Designing a minibinder against a Cynara terpene synthase

How can a small protein grip a helical surface where nonpolar side chains lie among lysines, arginines and glutamates? Covering nonpolar groups is favorable, but taking water away from a charge is costly unless a partner replaces it. This is the problem posed by a site on the terpene synthase, metal-binding domain-containing protein of Cynara cardunculus var. scolymus.

Target sequence: MAYRSYYTKEMVKEYTRNLLTEAKWVKEGYIPTIEEHMSVTLVTCAYAMIIAKCYVHGHDSVTEDTFKWVSTYPPLVKASCLILRLMDDIATYKEEQERNHCASSIQCYMKQHGVSEEETREVFSKQVEDAWKVINQESLRPTDVPMPLLMPPINLARVCDELYSRGDDYNHAGKEMIHCIESLLVNPINL

Starting minibinder, 63 residues: SREETARIFERMFRQWGDGTSTDEIQRIFEEFVDDIDDDDDDDDDDDIYVIIAFLRFFRRILR

Here is the predicted structure of the unmutated complex.
């Protein structure tokens, strides 16, 4: 079990490092490129830590290689993180503009490419669709990781899709998603 | 312990407000995380997830 604690500690350090980078961006008024933004915020969306938490108490097939796998952000894990990051940023954009917090992915993309918010939403919606294709593809053929260990990232993407697909009020969906993530990090996750 | 963890985070938040560099704050945090008792006991996982809960709260303050 020592390797589970080791990898969990390393993921917490990575999470904090990236969170402080976001705080530095806010303090400096810095708006990164979309690539730089994603390299940080895919980590700070917390999905990889939730997935790792599922493995800590988890399945007989969990090994040290399972934790190495999730920590490398393989295509399935990255796609799940990307779906969350893009859908939440779309849903919360207006609120974050008013509060002058860390630049959202929408703001970064608009500045970098010189395009409208509507054009950006269309691009991000396409990227969400492509991320689901990645998840489906990574689920169908022989995988390096046993299928039960792929279910946490798949289920997290499904939760995200359900919450953000519901109503007309994207602000409520974003607040529900943050509450869900915070609850999953604190409470046990049944496997 | 949970009280020790809270005191360390309170100190880190104060140092952030005092202008301490993010690199120095991160080094302090990493030393704390490395010092957490990681004996193979089911209750030891709670210390790591208490840290994660505080980081969630910390994110709200920083943002």

Every structure here is computed, and every binding outcome is judged from those models rather than measured. The starting design has no reliable placement on the target. Each trial mutates the running best and is compared with it; mutations are always in the binder.

1. What does Gln26Ser/Arg56Met/Arg59Ile do, shortening a side chain in helix 2 and removing positive charge from helix 3? Prediction: Predicted affinity is about the same, and the starting design stays. Neither version settles convincingly on the target, so there are no dependable contacts to compare.

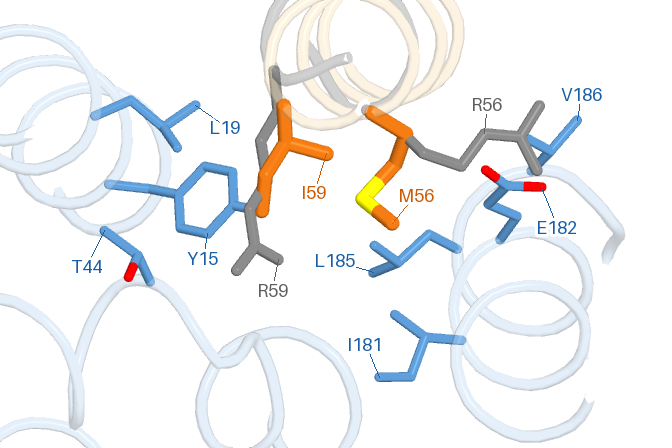
Arg56Met/Arg59Ile near target Tyr15, Leu19, Ile181 and Leu185, with old side chains gray, new ones orange and target residues blue. Each close-up shows one of several predicted models, with close polar atoms joined by dashes; the discussion ignores those that don't recur across predictions.

2. How does the binder fare with Glu30His/Arg56Lys/Arg60Ser, which replaces charged residues in helices 2 and 3? Prediction: It is predicted to bind worse, and the mutations are dropped. Positions 30 and 60 lose side chains suited to salt bridges, but with both poses uncertain, contacts cannot explain the decline.

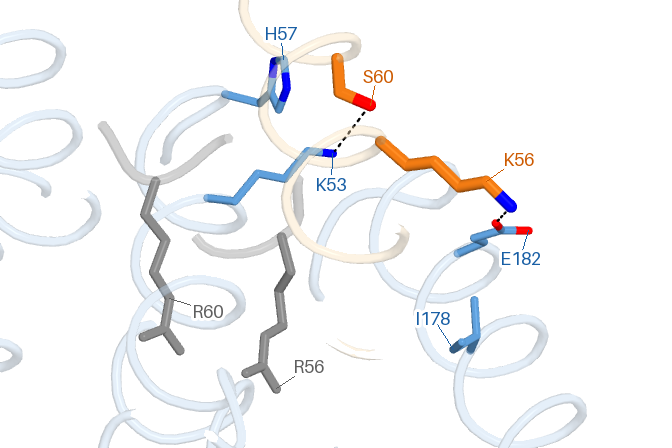
Arg56Lys/Arg60Ser near target Lys53, His57, Ile178 and Glu182, with the old binder laid onto the new pose.

3. What follows from Phe29Ile/Asp42Pro/Tyr49Phe, in helices 2 and 3? Prediction: Predicted affinity rises sharply, and this becomes the running best. A defined pose appears, with Ile29 against target Thr16 and Pro42 grazing target His57. Phe49 nestles among target Thr8, Met49, Ala52, Lys53 and Val56. That largely nonpolar pocket plausibly prefers a ring without tyrosine's hydroxyl, which is costly to bury, although any of these mutations could contribute to the gain.

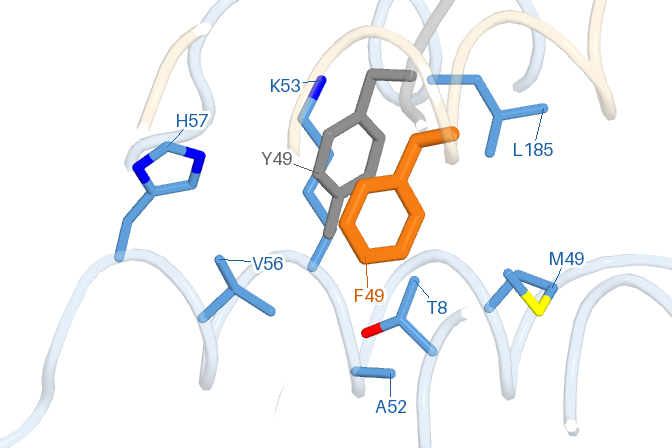
Tyr49Phe among target Thr8, Met49, Ala52, Lys53 and Val56.

4. What is the effect of Ile29Leu/Val33Ile/Leu55Ser, with conservative swaps in helix 2 and a polar one in helix 3? Prediction: Predicted affinity falls steeply, and the variant is discarded. In the running best, Ile29 meets target Thr16, Val33 lies against target Lys9 and Lys13, and Leu55 covers target Tyr15, Thr16 and Leu19. The variant has no dependable pose. Serine probably cannot replace leucine's nonpolar surface, but the altered shapes in helix 2 may matter too.

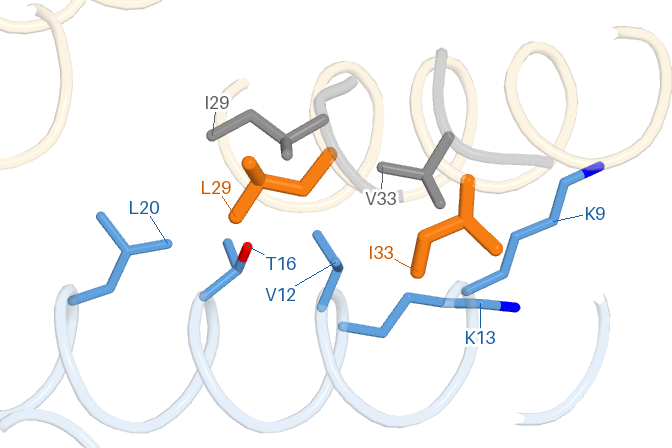
Ile29Leu/Val33Ile laid onto the earlier pose, beside target Lys9, Val12, Lys13 and Thr16.

5. Does Val33Ile/Ile48Leu/Ala53Gly/Leu55Ala, which reshapes nonpolar positions in helices 2 and 3, help or hurt? Prediction: The set is predicted to be strongly deleterious and is not kept. Besides the contacts of Val33 and Leu55, the running best has Ile48 against target Thr8, Lys9 and Val12, and Ala53 just reaching target Leu185 and Val186. After mutation the placement becomes uncertain, and no single change can be blamed.

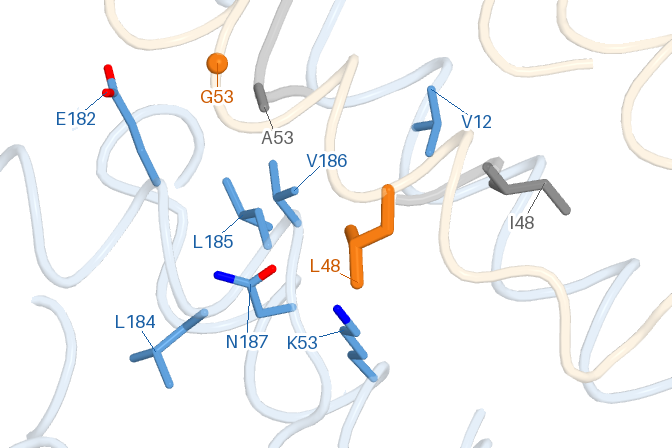
Ile48Leu/Ala53Gly laid onto the earlier pose, near target Val12, Leu185 and Val186.

6. What happens with Phe49Gln/Ile52Phe/Ala53Met, all in helix 3? Prediction: Predicted affinity is far lower, so the running best stands. A polar amide replaces the pocket-filling ring of Phe49. Larger side chains replace Ile52, which touches target Val12, Tyr15, Met49 and Leu185, and its neighbor Ala53. Lost nonpolar packing, crowding or both could explain why a clear pose disappears.

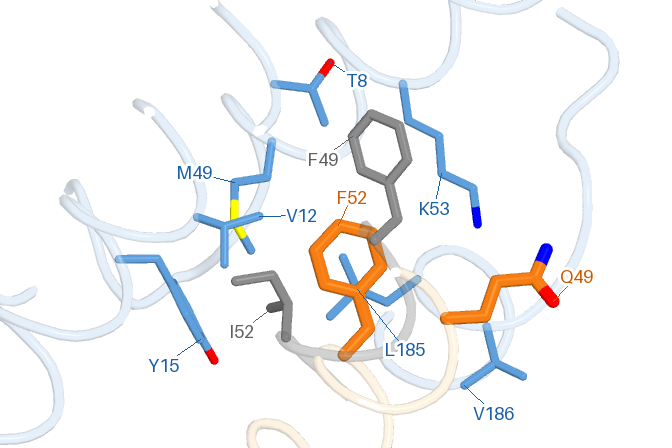
Phe49Gln/Ile52Phe near target Thr8, Val12, Tyr15, Met49 and Leu185.

7. What does Arg59Asn in helix 3 do alone? Prediction: The binder is predicted to bind far worse, and Arg59 stays. Arginine lies along target Leu19 and forms a salt bridge with target Glu22. Asparagine is short and neutral, so it probably can do neither job, and the variant cannot be placed reliably.

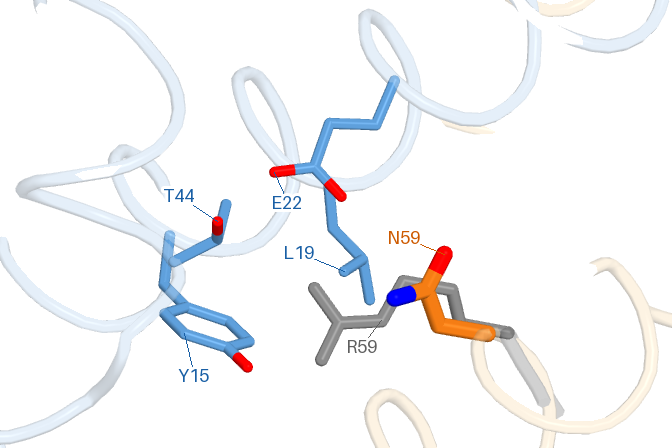
Arg59Asn beside target Tyr15, Leu19, Glu22 and Thr44.

8. How does Ile36Val, in the loop between helices 2 and 3, affect binding? Prediction: Predicted affinity increases, and Val36 is carried forward. Both residues make a backbone hydrogen bond to target Lys9, while binder Ile51 loses its contact with target Val12. These contacts do not explain the gain.

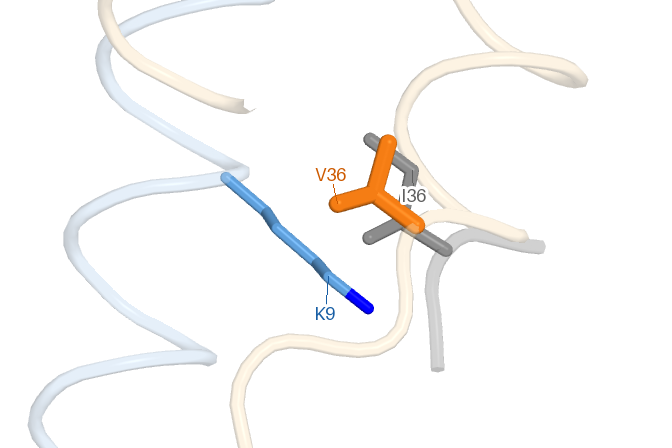
Ile36Val beside target Lys9.

9. What comes of Ile48Leu/Arg63Leu, in helix 3 and at the C-terminus? Prediction: The pair is predicted to be beneficial and joins the running best. Position 48 keeps target Thr8 and exchanges target Val12 for Lys9. Leu63 retains arginine's contact with target Cys102 and adds target Val26, a natural partner for a nonpolar side chain. Elsewhere, binder Trp16, Asp45 and Leu55 gain contacts with target Lys27, Ser5 and Leu19, respectively, while binder Thr22 leaves target Leu20. Better packing overall is a plausible cause, but the mutations' shares cannot be separated.

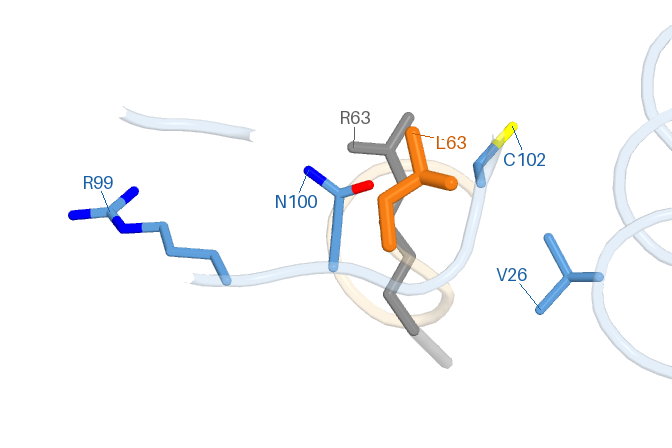
Arg63Leu near target Val26, Arg99, Asn100 and Cys102.

10. How does Val33Ile/Asp35Ser/Ala53Gly, spanning helices 2 and 3, compare? Prediction: Predicted affinity decreases greatly, and nothing is kept. Beforehand, Val33 fits against target Lys9, Val12 and Lys13, Ala53 rests on target Leu185, and Asp35 has no consistent partner. Afterward the pose is uncertain. Suspicion falls on Val33Ile, shared with trials 4 and 5, though this combination does not isolate it.

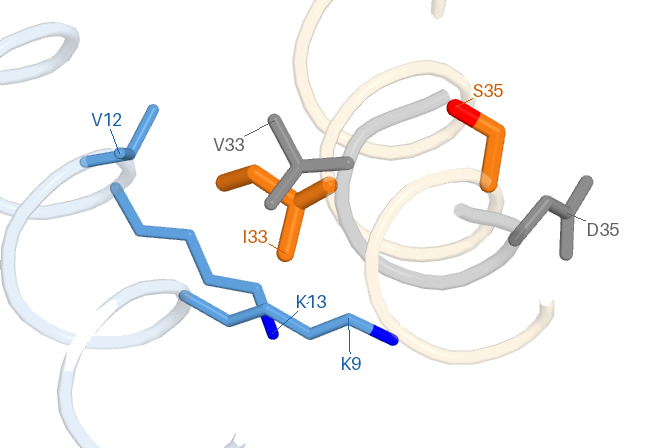
Val33Ile/Asp35Ser laid onto the earlier pose, beside target Lys9, Val12 and Lys13.

11. What does Val33Ile do by itself? Prediction: Predicted affinity is much lower, and Val33 remains. An extra methylene is enough to cost the binder its defined pose, which suggests that valine's space against target Lys9, Val12 and Lys13 is too tight for isoleucine. This mutation could account for trials 4, 5 and 10, so those say little about their other mutations.

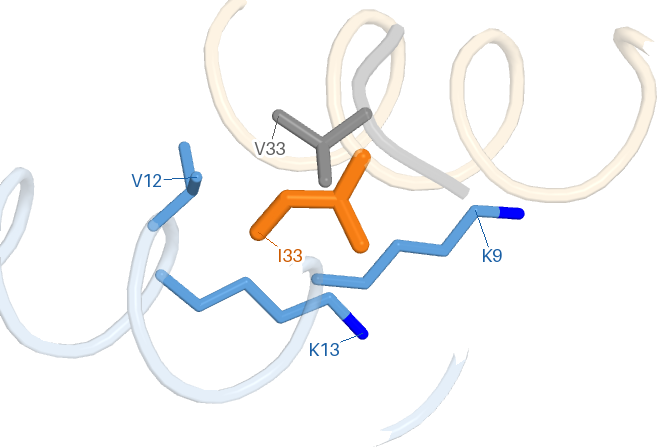
Val33Ile laid onto the earlier pose, with target Lys9, Val12 and Lys13.

12. What if Asp45Leu makes an acidic position in helix 3 nonpolar? Prediction: The mutation is predicted to be neutral and is not adopted here. Leucine gives up aspartate's hydrogen bond to target Ser5, still touches target Ser5 and Val56, and reaches target Arg4. Among other shifts, binder Asp38 picks up a hydrogen bond to target Ser5, so gains and losses may cancel.

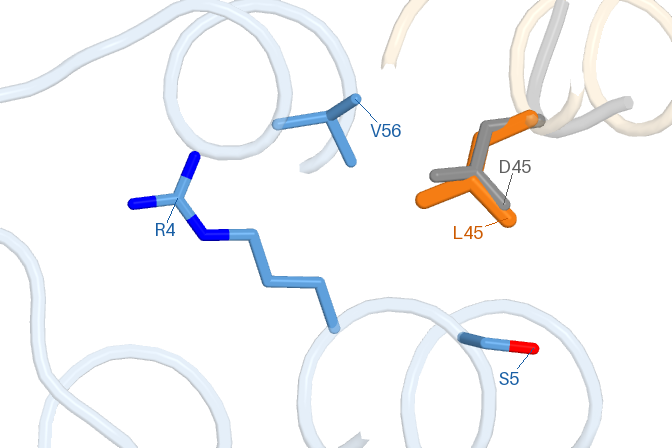
Asp45Leu beside target Arg4, Ser5 and Val56.

13. What results from Ile8Val/Ile28Arg/Asp45Leu/Ile52Ala, spread over all three helices? Prediction: The design is predicted to bind better, and all four mutations carry forward. Positions 8 and 28 have no lasting target contact before or after, and Leu45 sits as in trial 12. Binder Ala52 touches only target Met49, whereas isoleucine also reaches target Val12, Tyr15 and Leu185. Since Asp45Leu alone changes little, the gain probably involves the others. A smaller residue at 52 may let helix 3 seat more comfortably, but indirect effects from positions 8 and 28 remain possible.

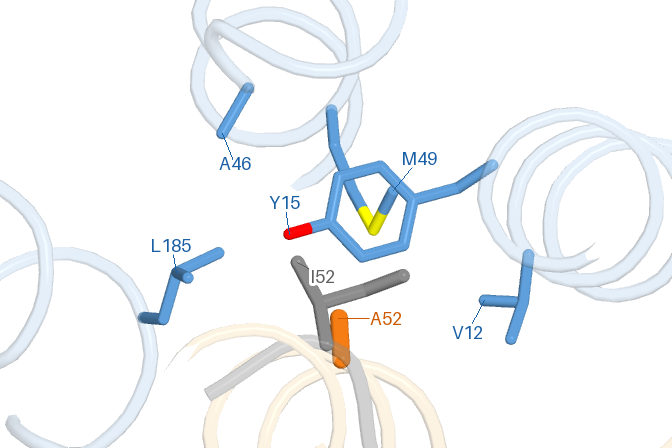
Ile52Ala among target Val12, Tyr15, Ala46, Met49 and Leu185.

14. What is the consequence of Asp38Ser, in the loop before helix 3? Prediction: Predicted affinity is essentially unchanged, and Asp38 stays. Serine preserves the hydrogen bond to target Ser5 but loses the salt bridge with target Lys9. That charge pair appears dispensable, perhaps because water competes for it.

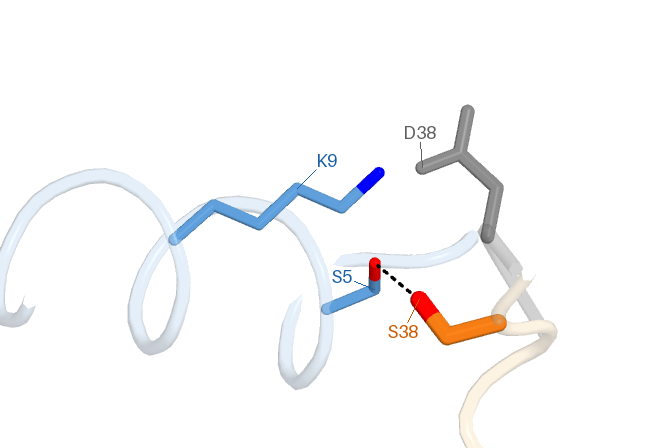
Asp38Ser beside target Ser5 and Lys9.

15. How does the design respond to Ala53Gly/Phe57Pro in helix 3? Prediction: Predicted affinity falls, and the pair is rejected. Ala53 rests on target Leu185, whereas glycine only skims target Leu185 and Val186. Position 57 has no regular target partner in either form. Glycine and proline both tend to destabilize helices, which may explain why nearby binder Arg60 loses its salt bridge with target Glu182.

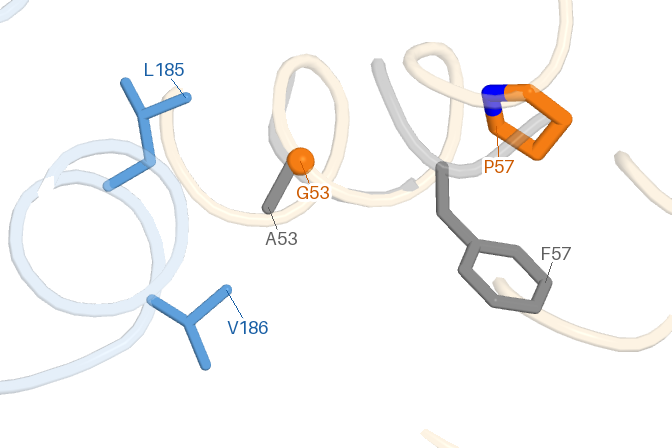
Ala53Gly/Phe57Pro with target Leu185 and Val186.

16. What about Asp37Pro/Ala53Gly, which puts the proline in a loop? Prediction: Predicted affinity holds about level, leaving the running best in place. Either residue at 37 only brushes target Ser5 and Lys9, and Gly53 again loosens the contact with target Leu185. Glycine thus seems tolerable here, pointing to Phe57Pro as the likelier cause of the decline in trial 15.

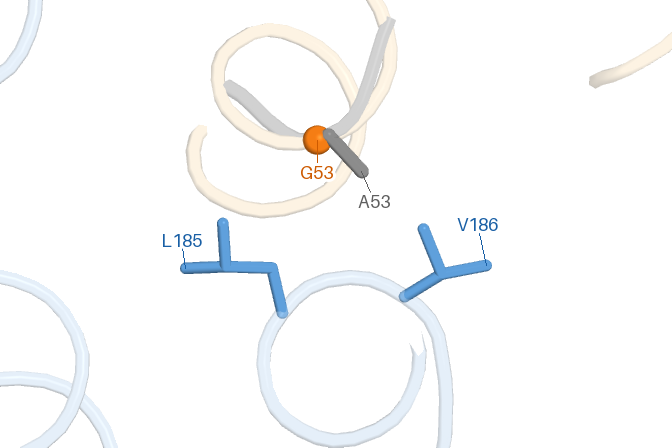
Ala53Gly beside target Leu185 and Val186.

17. What does Arg2Met/Asp38Leu/Phe49Ile/Arg56Leu do across helix 1, the loop and helix 3? Prediction: Predicted affinity decreases sharply, and the variant is set aside. Met2 loses arginine's hydrogen bond to the backbone of target Val186. Leu38 merely leans on target Lys9, without aspartate's polar bonds. Ile49 keeps target Thr8, Met49 and Lys53 but misses target Ala52, Val56 and Leu185. Position 56 trades packing against target Ile181 for a backbone hydrogen bond to target Tyr15. An underfilled pocket around binder position 49 would agree with trial 6, although the lost polar contacts may also count.

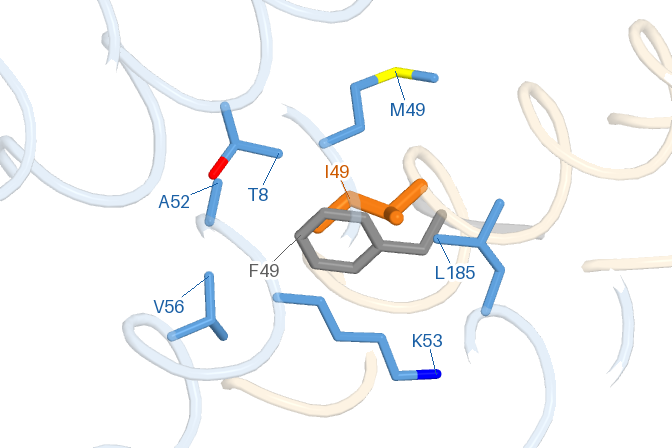
Phe49Ile among target Thr8, Met49, Ala52, Lys53, Val56 and Leu185.

18. What is the effect of Asp40Glu/Ala53Arg, lengthening side chains in the loop and helix 3? Prediction: The pair is predicted to be neutral and is not kept. Arg53 maintains contact with target Leu185, reaches target Val186 and forms a salt bridge with target Glu182. Glu40 touches target Met1 and Ala2 but loses aspartate's hydrogen bonds to the backbone of target Arg4 and Ser5. The changes may offset each other, or each may matter little.

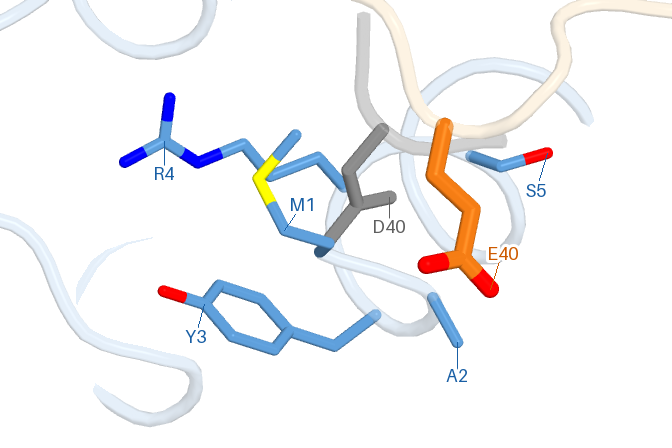
Asp40Glu beside target Met1, Ala2, Tyr3, Arg4 and Ser5.

The overall best is the design from trial 13, which also carries the mutations of trials 3, 8 and 9. It has a confidently modelled interface and is predicted to bind far better than the start.

Final sequence: SREETARVFERMFRQWGDGTSTDEIQRRIEEFVDDVDDDDDPDDLDDLFVIAAFLRFFRRILL

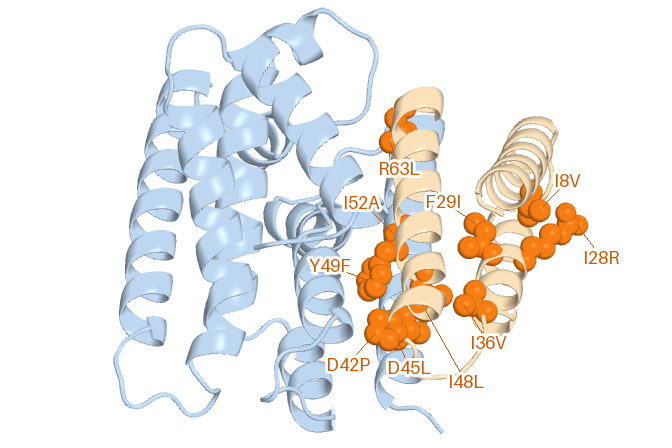
The whole final complex, with the target pale blue, the binder pale orange and side chains that differ from the start as orange spheres.

The predictions favor a closely fitted nonpolar interface with charged partners around it. The clearest preferences, each tested alone, are valine over isoleucine at binder position 33, against target Lys9, Val12 and Lys13, and arginine over asparagine at 59, spanning target Leu19 and Glu22. Valine is also favored at loop position 36. Combined mutations support phenylalanine at 49, in the pocket around target Met49 and Val56, along with Ile29, Pro42, Leu48, Leu63 and a small Ala52 in the binder. Binder Glu30, Asp34 and Arg60 pair with target Arg17, Lys13 and Glu182, respectively, though their individual worth is untested.

Binder positions 37, 38, 40, 45 and 53 appear to tolerate some change. The predictions argue against added bulk at 33 and a short neutral residue at 59 and, less directly, against removing the aromatic ring at 49 or placing proline within helix 3 at 57.